Student: Our target is an HTH arsR-type domain-containing protein from Caulobacterales.

Target: MTVDRDVFQFIREHVRSVWALELLLRLKHDPERCWTVEELVSDLRASHSLVSDNLTAFESAGLVAADERGCFRYQPAAAVLAQVCDDLDAAYRAKPVTVIRWISAPAERLQSLADAFKFKGKDQ

Starting minibinder: SEEETERILDMVLEEYRKAKTAKELLAFLKKNFTLTEDQIRRFRDFMEANGGKPSEVRFIEELYKIFL

Structure prediction before any mutation:
Amino acid sequence: MTVDRDVFQFIREHVRSVWALELLLRLKHDPERCWTVEELVSDLRASHSLVSDNLTAFESAGLVAADERGCFRYQPAAAVLAQVCDDLDAAYRAKPVTVIRWISAPAERLQSLADAFKFKGKDQ
Amino acid sequence: SEEETERILDMVLEEYRKAKTAKELLAFLKKNFTLTEDQIRRFRDFMEANGGKPSEVRFIEELYKIFL
Repeated sequence: MTVDRDVFQFIREHVRSVWALELLLRLKHDPERCWTVEELVSDLRASHSLVSDNLTAFESAGLVAADERGCFRYQPAAAVLAQVCDDLDAAYRAKPVTVIRWISAPAERLQSLADAFKFKGKDQ
Repeated sequence: SEEETERILDMVLEEYRKAKTAKELLAFLKKNFTLTEDQIRRFRDFMEANGGKPSEVRFIEELYKIFL
């Protein structure tokens, strides 16, 4: 899918950890909700610093907005940002393992995992 | 190969989605992977730190980390 290049580039620029992916998609999937940091910490079972740092980075990138109450919601500042987040969401739904690989794992780690698996011939 | 690894991970993910508890997920991992005692301990600690069944994205990442 040619949109995979745009998603890959977006990941390299803005989604540098699985925590960032999880936070972004959690906000995106409930876009009407304005979340406090404490609510996201509880919902994601994450640290305060992880949530706060990623929210600040997403706000700077134009992906989320804080309101005067100190809560955050998914609010892309431009149509191109909204589109690439939709494409990332769709890519994750279609190929979650691939998206996580793009974020976090080198190719040699993939082979080590396969070598540990006991049921290698299951598909045939 | 990369294709084989992805098929295995797709199957593991399918089982993750069926599991209701961290205990069920750990049992699946122990049954289907050759794990050292250290790796089993790391999975157990990971599940405990998550307060139960981890999110899908964190589970996939932890699989990668443990098999480094």

Where does the binder sit?

Tutor: Its helix 4 meets a largely hydrophobic patch around target Val18, Tyr92 and Ile100. Helix 1 and the region around binder Phe33 reach target Pro96, Val97 and the C-terminal stretch. All structures and effects here are computed, from comparisons of predicted interfaces, rather than measured.

Student: Does L9V cost us any predicted binding?

Tutor: Yes, binding is lost. Binder Leu9, in helix 1, rests against target Val97 and Leu113. With valine, which may be too short to reach them, the binder cannot be placed reliably.

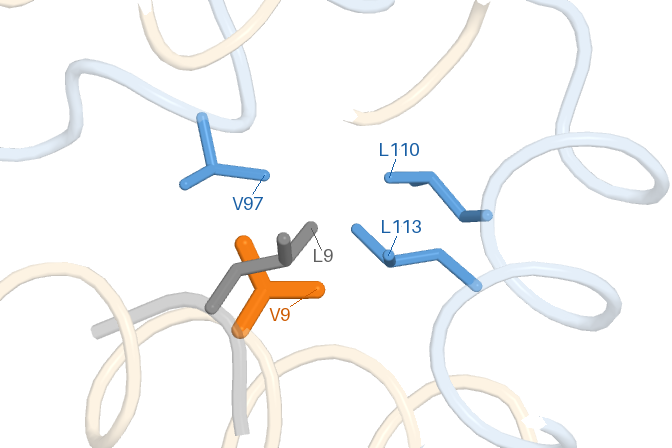
L9V beside target Val97, Leu110 and Leu113, with the old side chain gray, the new one orange and target residues blue. Throughout, dashed lines are the polar contacts of just the one model drawn; a bond that most other predictions lack is treated as absent in the text.

Student: True or false: D10N is predicted to favor binding.

Tutor: False; binding is about the same. Binder Asp10, in helix 1, has no steady partner, and asparagine only grazes target Val97. The start remains our baseline.

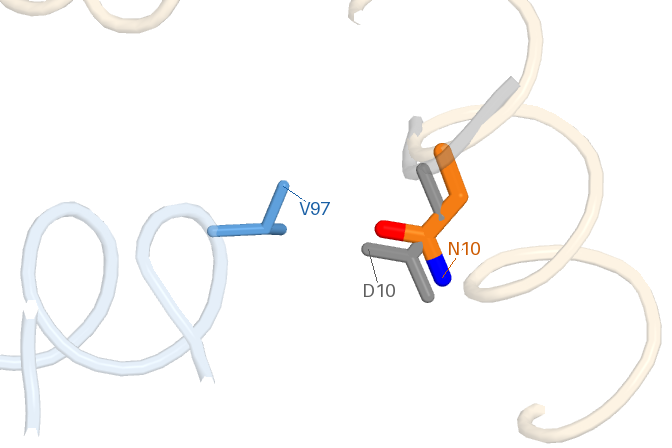
D10N beside target Val97.

Student: Would the variant with I8V, M11L and R58Y bind better or worse?

Tutor: Worse, in the prediction, and its placement is uncertain. Binder Ile8 and Met11 originally touch target Phe117, while binder Arg58 lies against target Trp19 and forms a salt bridge with Glu22. Tyrosine lacks that charge, but any of the mutations could be responsible.

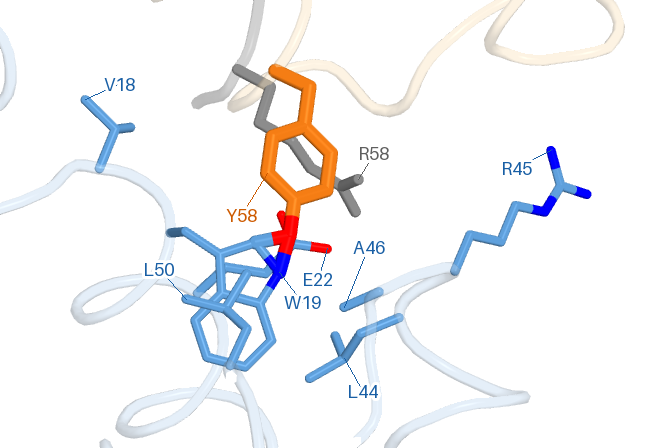
R58Y among target Trp19, Glu22, Leu44 and Arg45.

Student: In the model, does L13V tighten or loosen the complex?

Tutor: It loosens it. Binder Leu13, in helix 1, leans on target Pro96. Valine leaves no dependable arrangement, perhaps because this baseline needs leucine's reach.

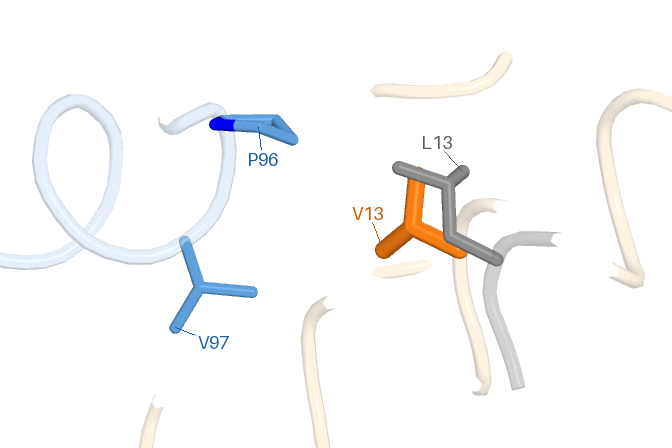
L13V beside target Pro96 and Val97.

Student: Is the variant with D10M, I60K and E61F expected to bind less well?

Tutor: Yes, less well, with no clear docking position. In helix 4, Ile60 contacts target Ile100, and binder Glu61 contacts target Val18 and Ser104. Lysine's charge may suit this hydrophobic patch poorly, though its effect is not isolated.

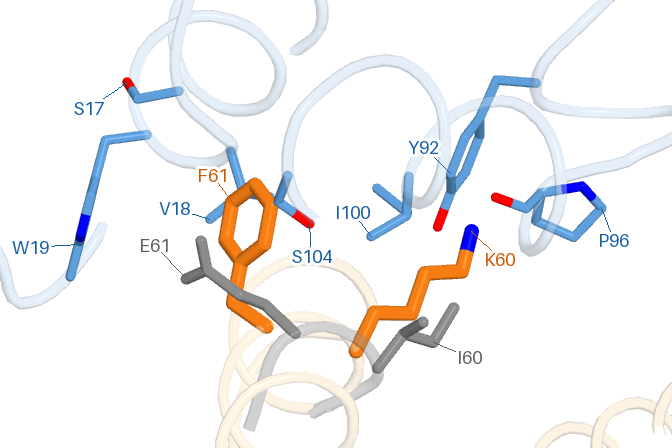
E61F and I60K laid onto the baseline's pose, near target Val18, Ile100 and Ser104.

Student: Up, down or flat: how do M11E, F33L and E56D affect predicted binding?

Tutor: Down. Binder Met11 and loop residue Phe33 both meet target Phe117, and binder Glu56 hydrogen-bonds to target Tyr92. Added charge, a lost ring or a shorter acid could each hurt; the new structure is too uncertain to say.

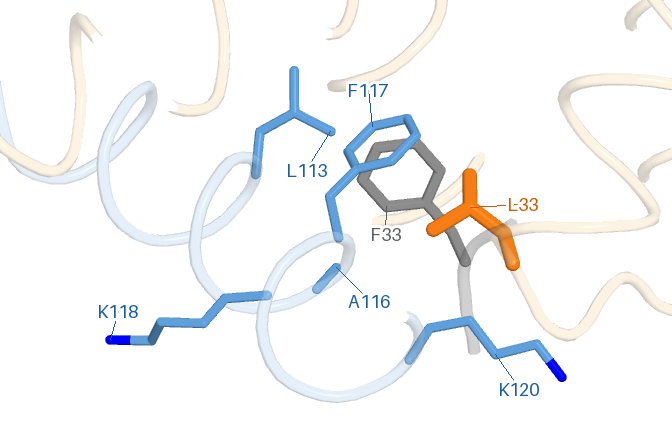
F33L near target Leu113, Ala116 and Phe117.

Student: Do N32D, V57L and L68E cost us anything?

Tutor: Yes, predicted binding falls, and the fit becomes unreliable. Binder Val57 nestles among target Val18, Leu21, Tyr92 and Ile100, where leucine may be crowded. But binder Asn32 and Leu68 touch target Phe119 and Arg109 respectively, so they may matter too.

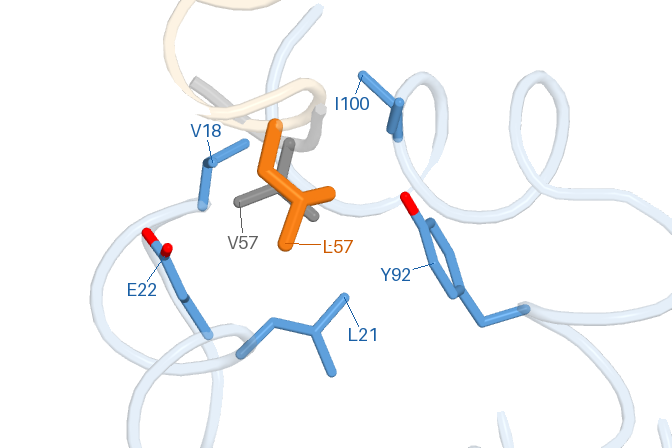
V57L among target Val18, Leu21, Tyr92 and Ile100.

Student: True or false: N32W would favor binding.

Tutor: False; it is predicted to disfavor it. Binder Asn32, ending helix 2, touches target Phe119 and shares a backbone hydrogen bond with Lys118. Tryptophan's bulk may disturb that pairing, though no trustworthy structure shows how.

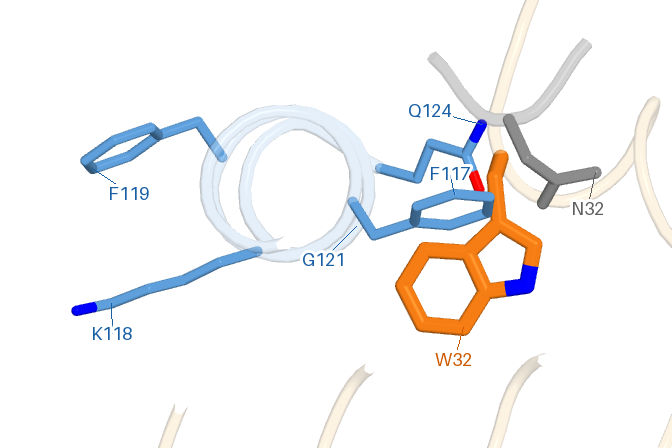
N32W near target Lys118 and Phe119.

Student: Would the I60A variant bind better or worse?

Tutor: Better, the model says, so it becomes the baseline. Alanine still touches target Ile100, but the binder shifts. Its Glu6 now meets target Val97, and its Asp10 touches target Pro96 and hydrogen-bonds to the Val97 backbone. Binder Thr5 and Ile8 let go of target Leu110 and Ala114. The smaller side chain plausibly makes room for this repositioning.

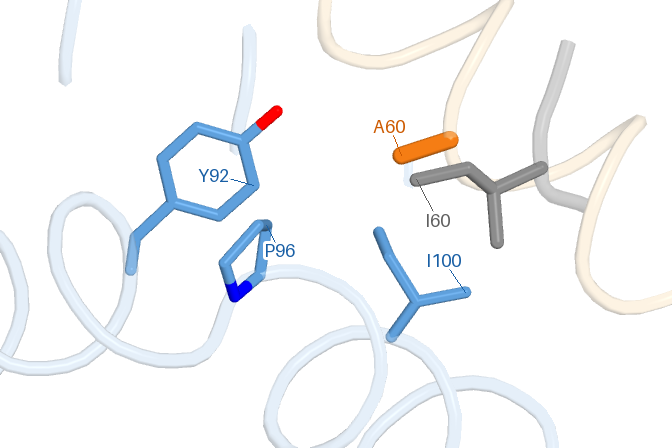
I60A near target Tyr92, Pro96 and Ile100.

Student: Does E6V tighten or loosen the modelled complex?

Tutor: It tightens it, and is carried forward. Binder Glu6, in helix 1, has a hydrogen bond to target Thr98 and a salt bridge to Arg101. Valine trades these for packing against both and keeps target Val97, while binder Glu3 gains a bridge to Arg101, which may compensate.

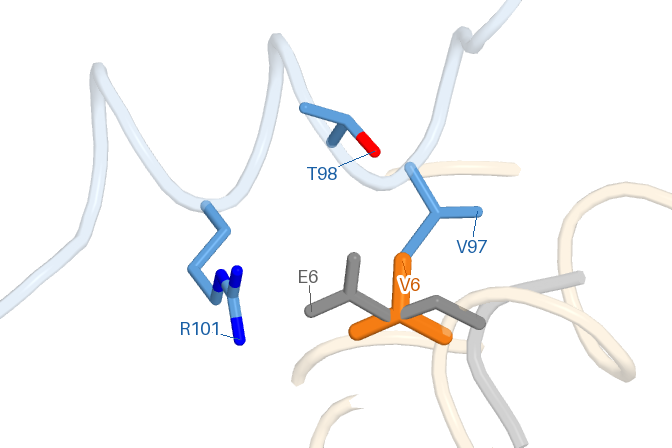
E6V beside target Val97, Thr98 and Arg101.

Student: Does the L9I variant bind less well than this baseline?

Tutor: Yes, far less well, by prediction. Binder Leu9 sits against target Val97, and isoleucine gives no credible placement. The two are the same size, so branching near the backbone may be the problem, as with valine here.

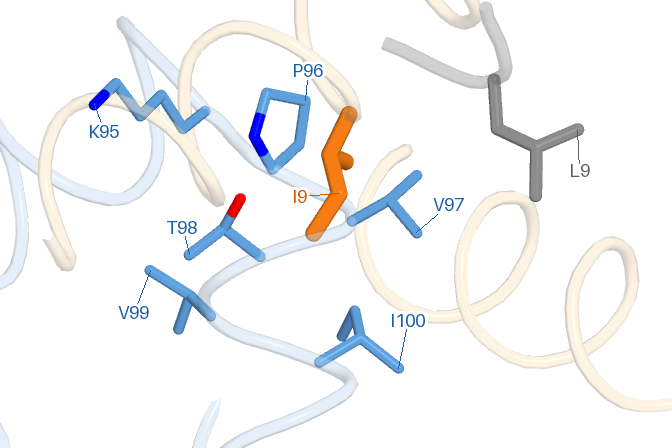
L9I laid onto the baseline's pose, near target Pro96, Val97 and Ile100.

Student: Up, down or flat: what does D10N do on this baseline?

Tutor: Predicted binding goes up, and the mutation is kept. Like aspartate, asparagine touches target Lys95 and hydrogen-bonds to the Val97 backbone, but it adds a bond to target Thr98. The amide can donate as well as accept, which presumably helps now that the shift has brought partners within reach.

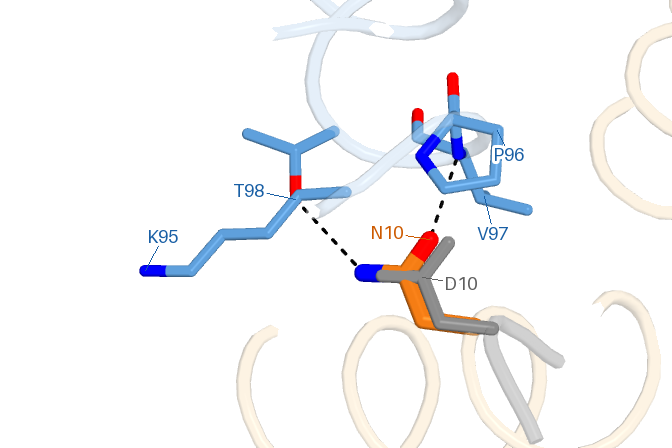
D10N beside target Lys95, Pro96, Val97 and Thr98.

Student: Do E2Q, Y64L and L68Q cost us any binding?

Tutor: Yes, the predicted loss is large. Binder Glu2 forms salt bridges with target Arg101 and Arg109; glutamine manages only a hydrogen bond to Arg101, and binder Glu3 loses its bridge too. Replacing binder Tyr64 removes a ring from target Ile100 and Arg101, though leucine still touches both. Binder Leu68 has little contact to lose. Lost charge pairing and aromatic surface are both plausible causes.

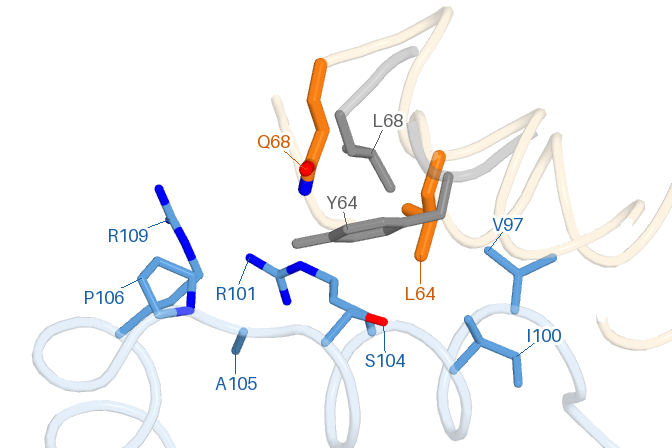
Y64L and L68Q near target Ile100, Arg101, Ser104 and Arg109.

Student: True or false: L13V, E15G and V57P together would favor binding.

Tutor: False; they strongly disfavor it in the model, leaving no reliable complex. Binder Leu13 contacts target Pro96 and Val97, binder Val57 contacts target Glu22 and Tyr92, and binder Glu15 has no steady partner. Glycine and proline both tend to destabilize helices, which could explain it.

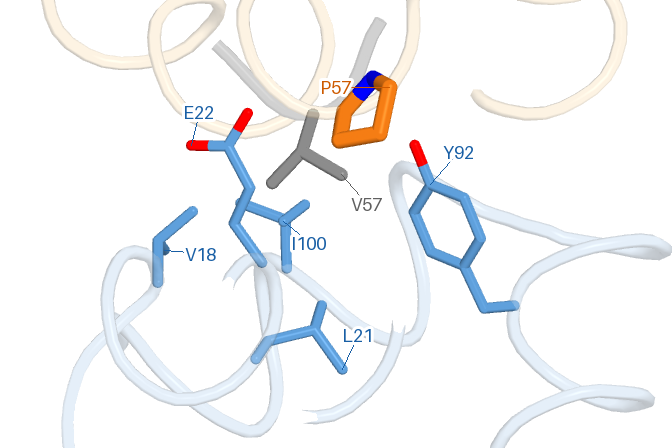
V57P laid onto the baseline's pose, near target Glu22 and Tyr92.

Student: Would the variant with V6E, L13V and A19G bind better or worse?

Tutor: Better, as computed, making it the baseline. Binder Glu6 regains its bonds to target Thr98 and Arg101, as binder Glu3 loses its bridge. Binder Val13 keeps target Pro96 but not Val97, and binder loop position 19 has no steady contact either way. These contacts don't explain the gain, especially as the single mutations earlier favor Val6 and Leu13.

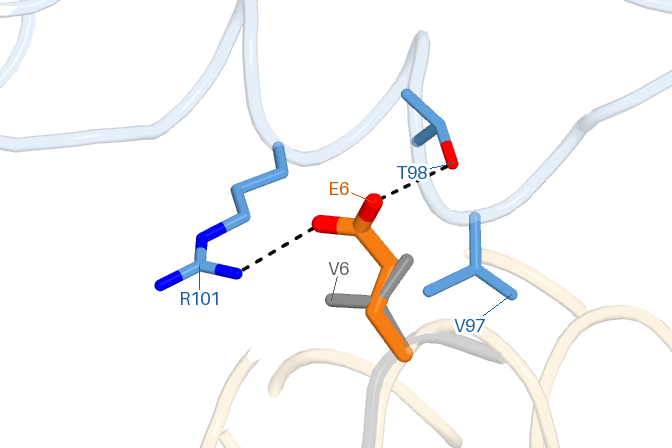
V6E beside target Val97, Thr98 and Arg101.

Student: Do R58Q, A60I and E61Y tighten or loosen the modelled complex?

Tutor: They loosen it. Binder Ile60 adds packing from target Tyr92 to Ile100, and binder Tyr61 reaches target Ser104. However, binder Gln58 reduces the salt bridge with target Glu22 to a hydrogen bond, and binder Asn10 loses its bond to target Thr98. Those losses may outweigh the extra packing.

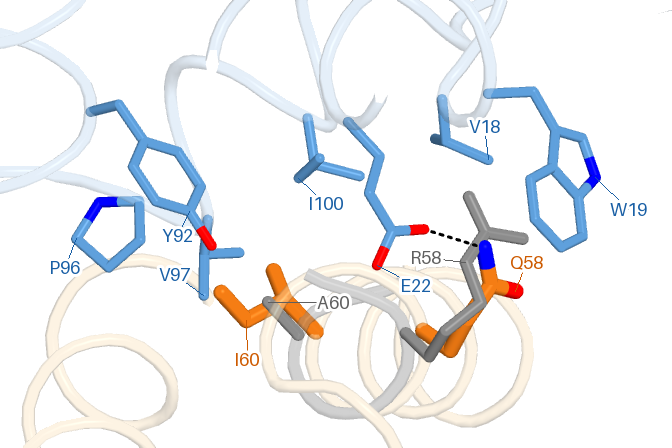
A60I and R58Q near target Trp19, Glu22, Tyr92 and Ile100.

Student: Which variant is best overall?

Tutor: The one carrying D10N, L13V, A19G and I60A. It is predicted to bind far better than the start, with a confidently modelled interface.

Final sequence: SEEETERILNMVVEEYRKGKTAKELLAFLKKNFTLTEDQIRRFRDFMEANGGKPSEVRFAEELYKIFL

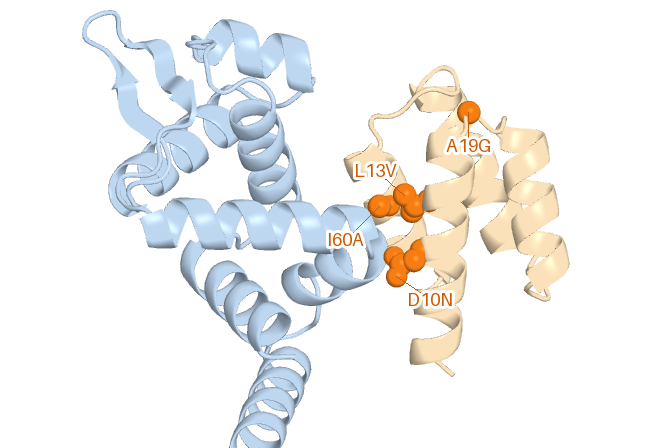
The final complex, with the target pale blue, the binder pale orange and side chains that differ from the start as orange spheres.

Student: So what does this target want from a binder?

Tutor: The predictions favor an interface carried by helices 1 and 4. In helix 1, they favor leucine at 9 against target Val97, asparagine at 10 bonding to target Val97 and Thr98, and a hydrophobic residue at 13 on target Pro96. Acids at 2 and 6 pair with target Arg101, although valine also works at 6.

In helix 4, they favor a small residue at 60. The best variant also keeps Glu56 and Val57 against target Tyr92, its Arg58 paired with target Glu22, and its Glu61 and Tyr64 against target Ile100, though none of these is varied alone.

They disfavor valine or isoleucine at 9 and, on evidence from combined mutations only, removing salt bridges or putting proline and glycine inside helices. Judge each mutation on the current baseline, since its predicted effect can change when the binder shifts.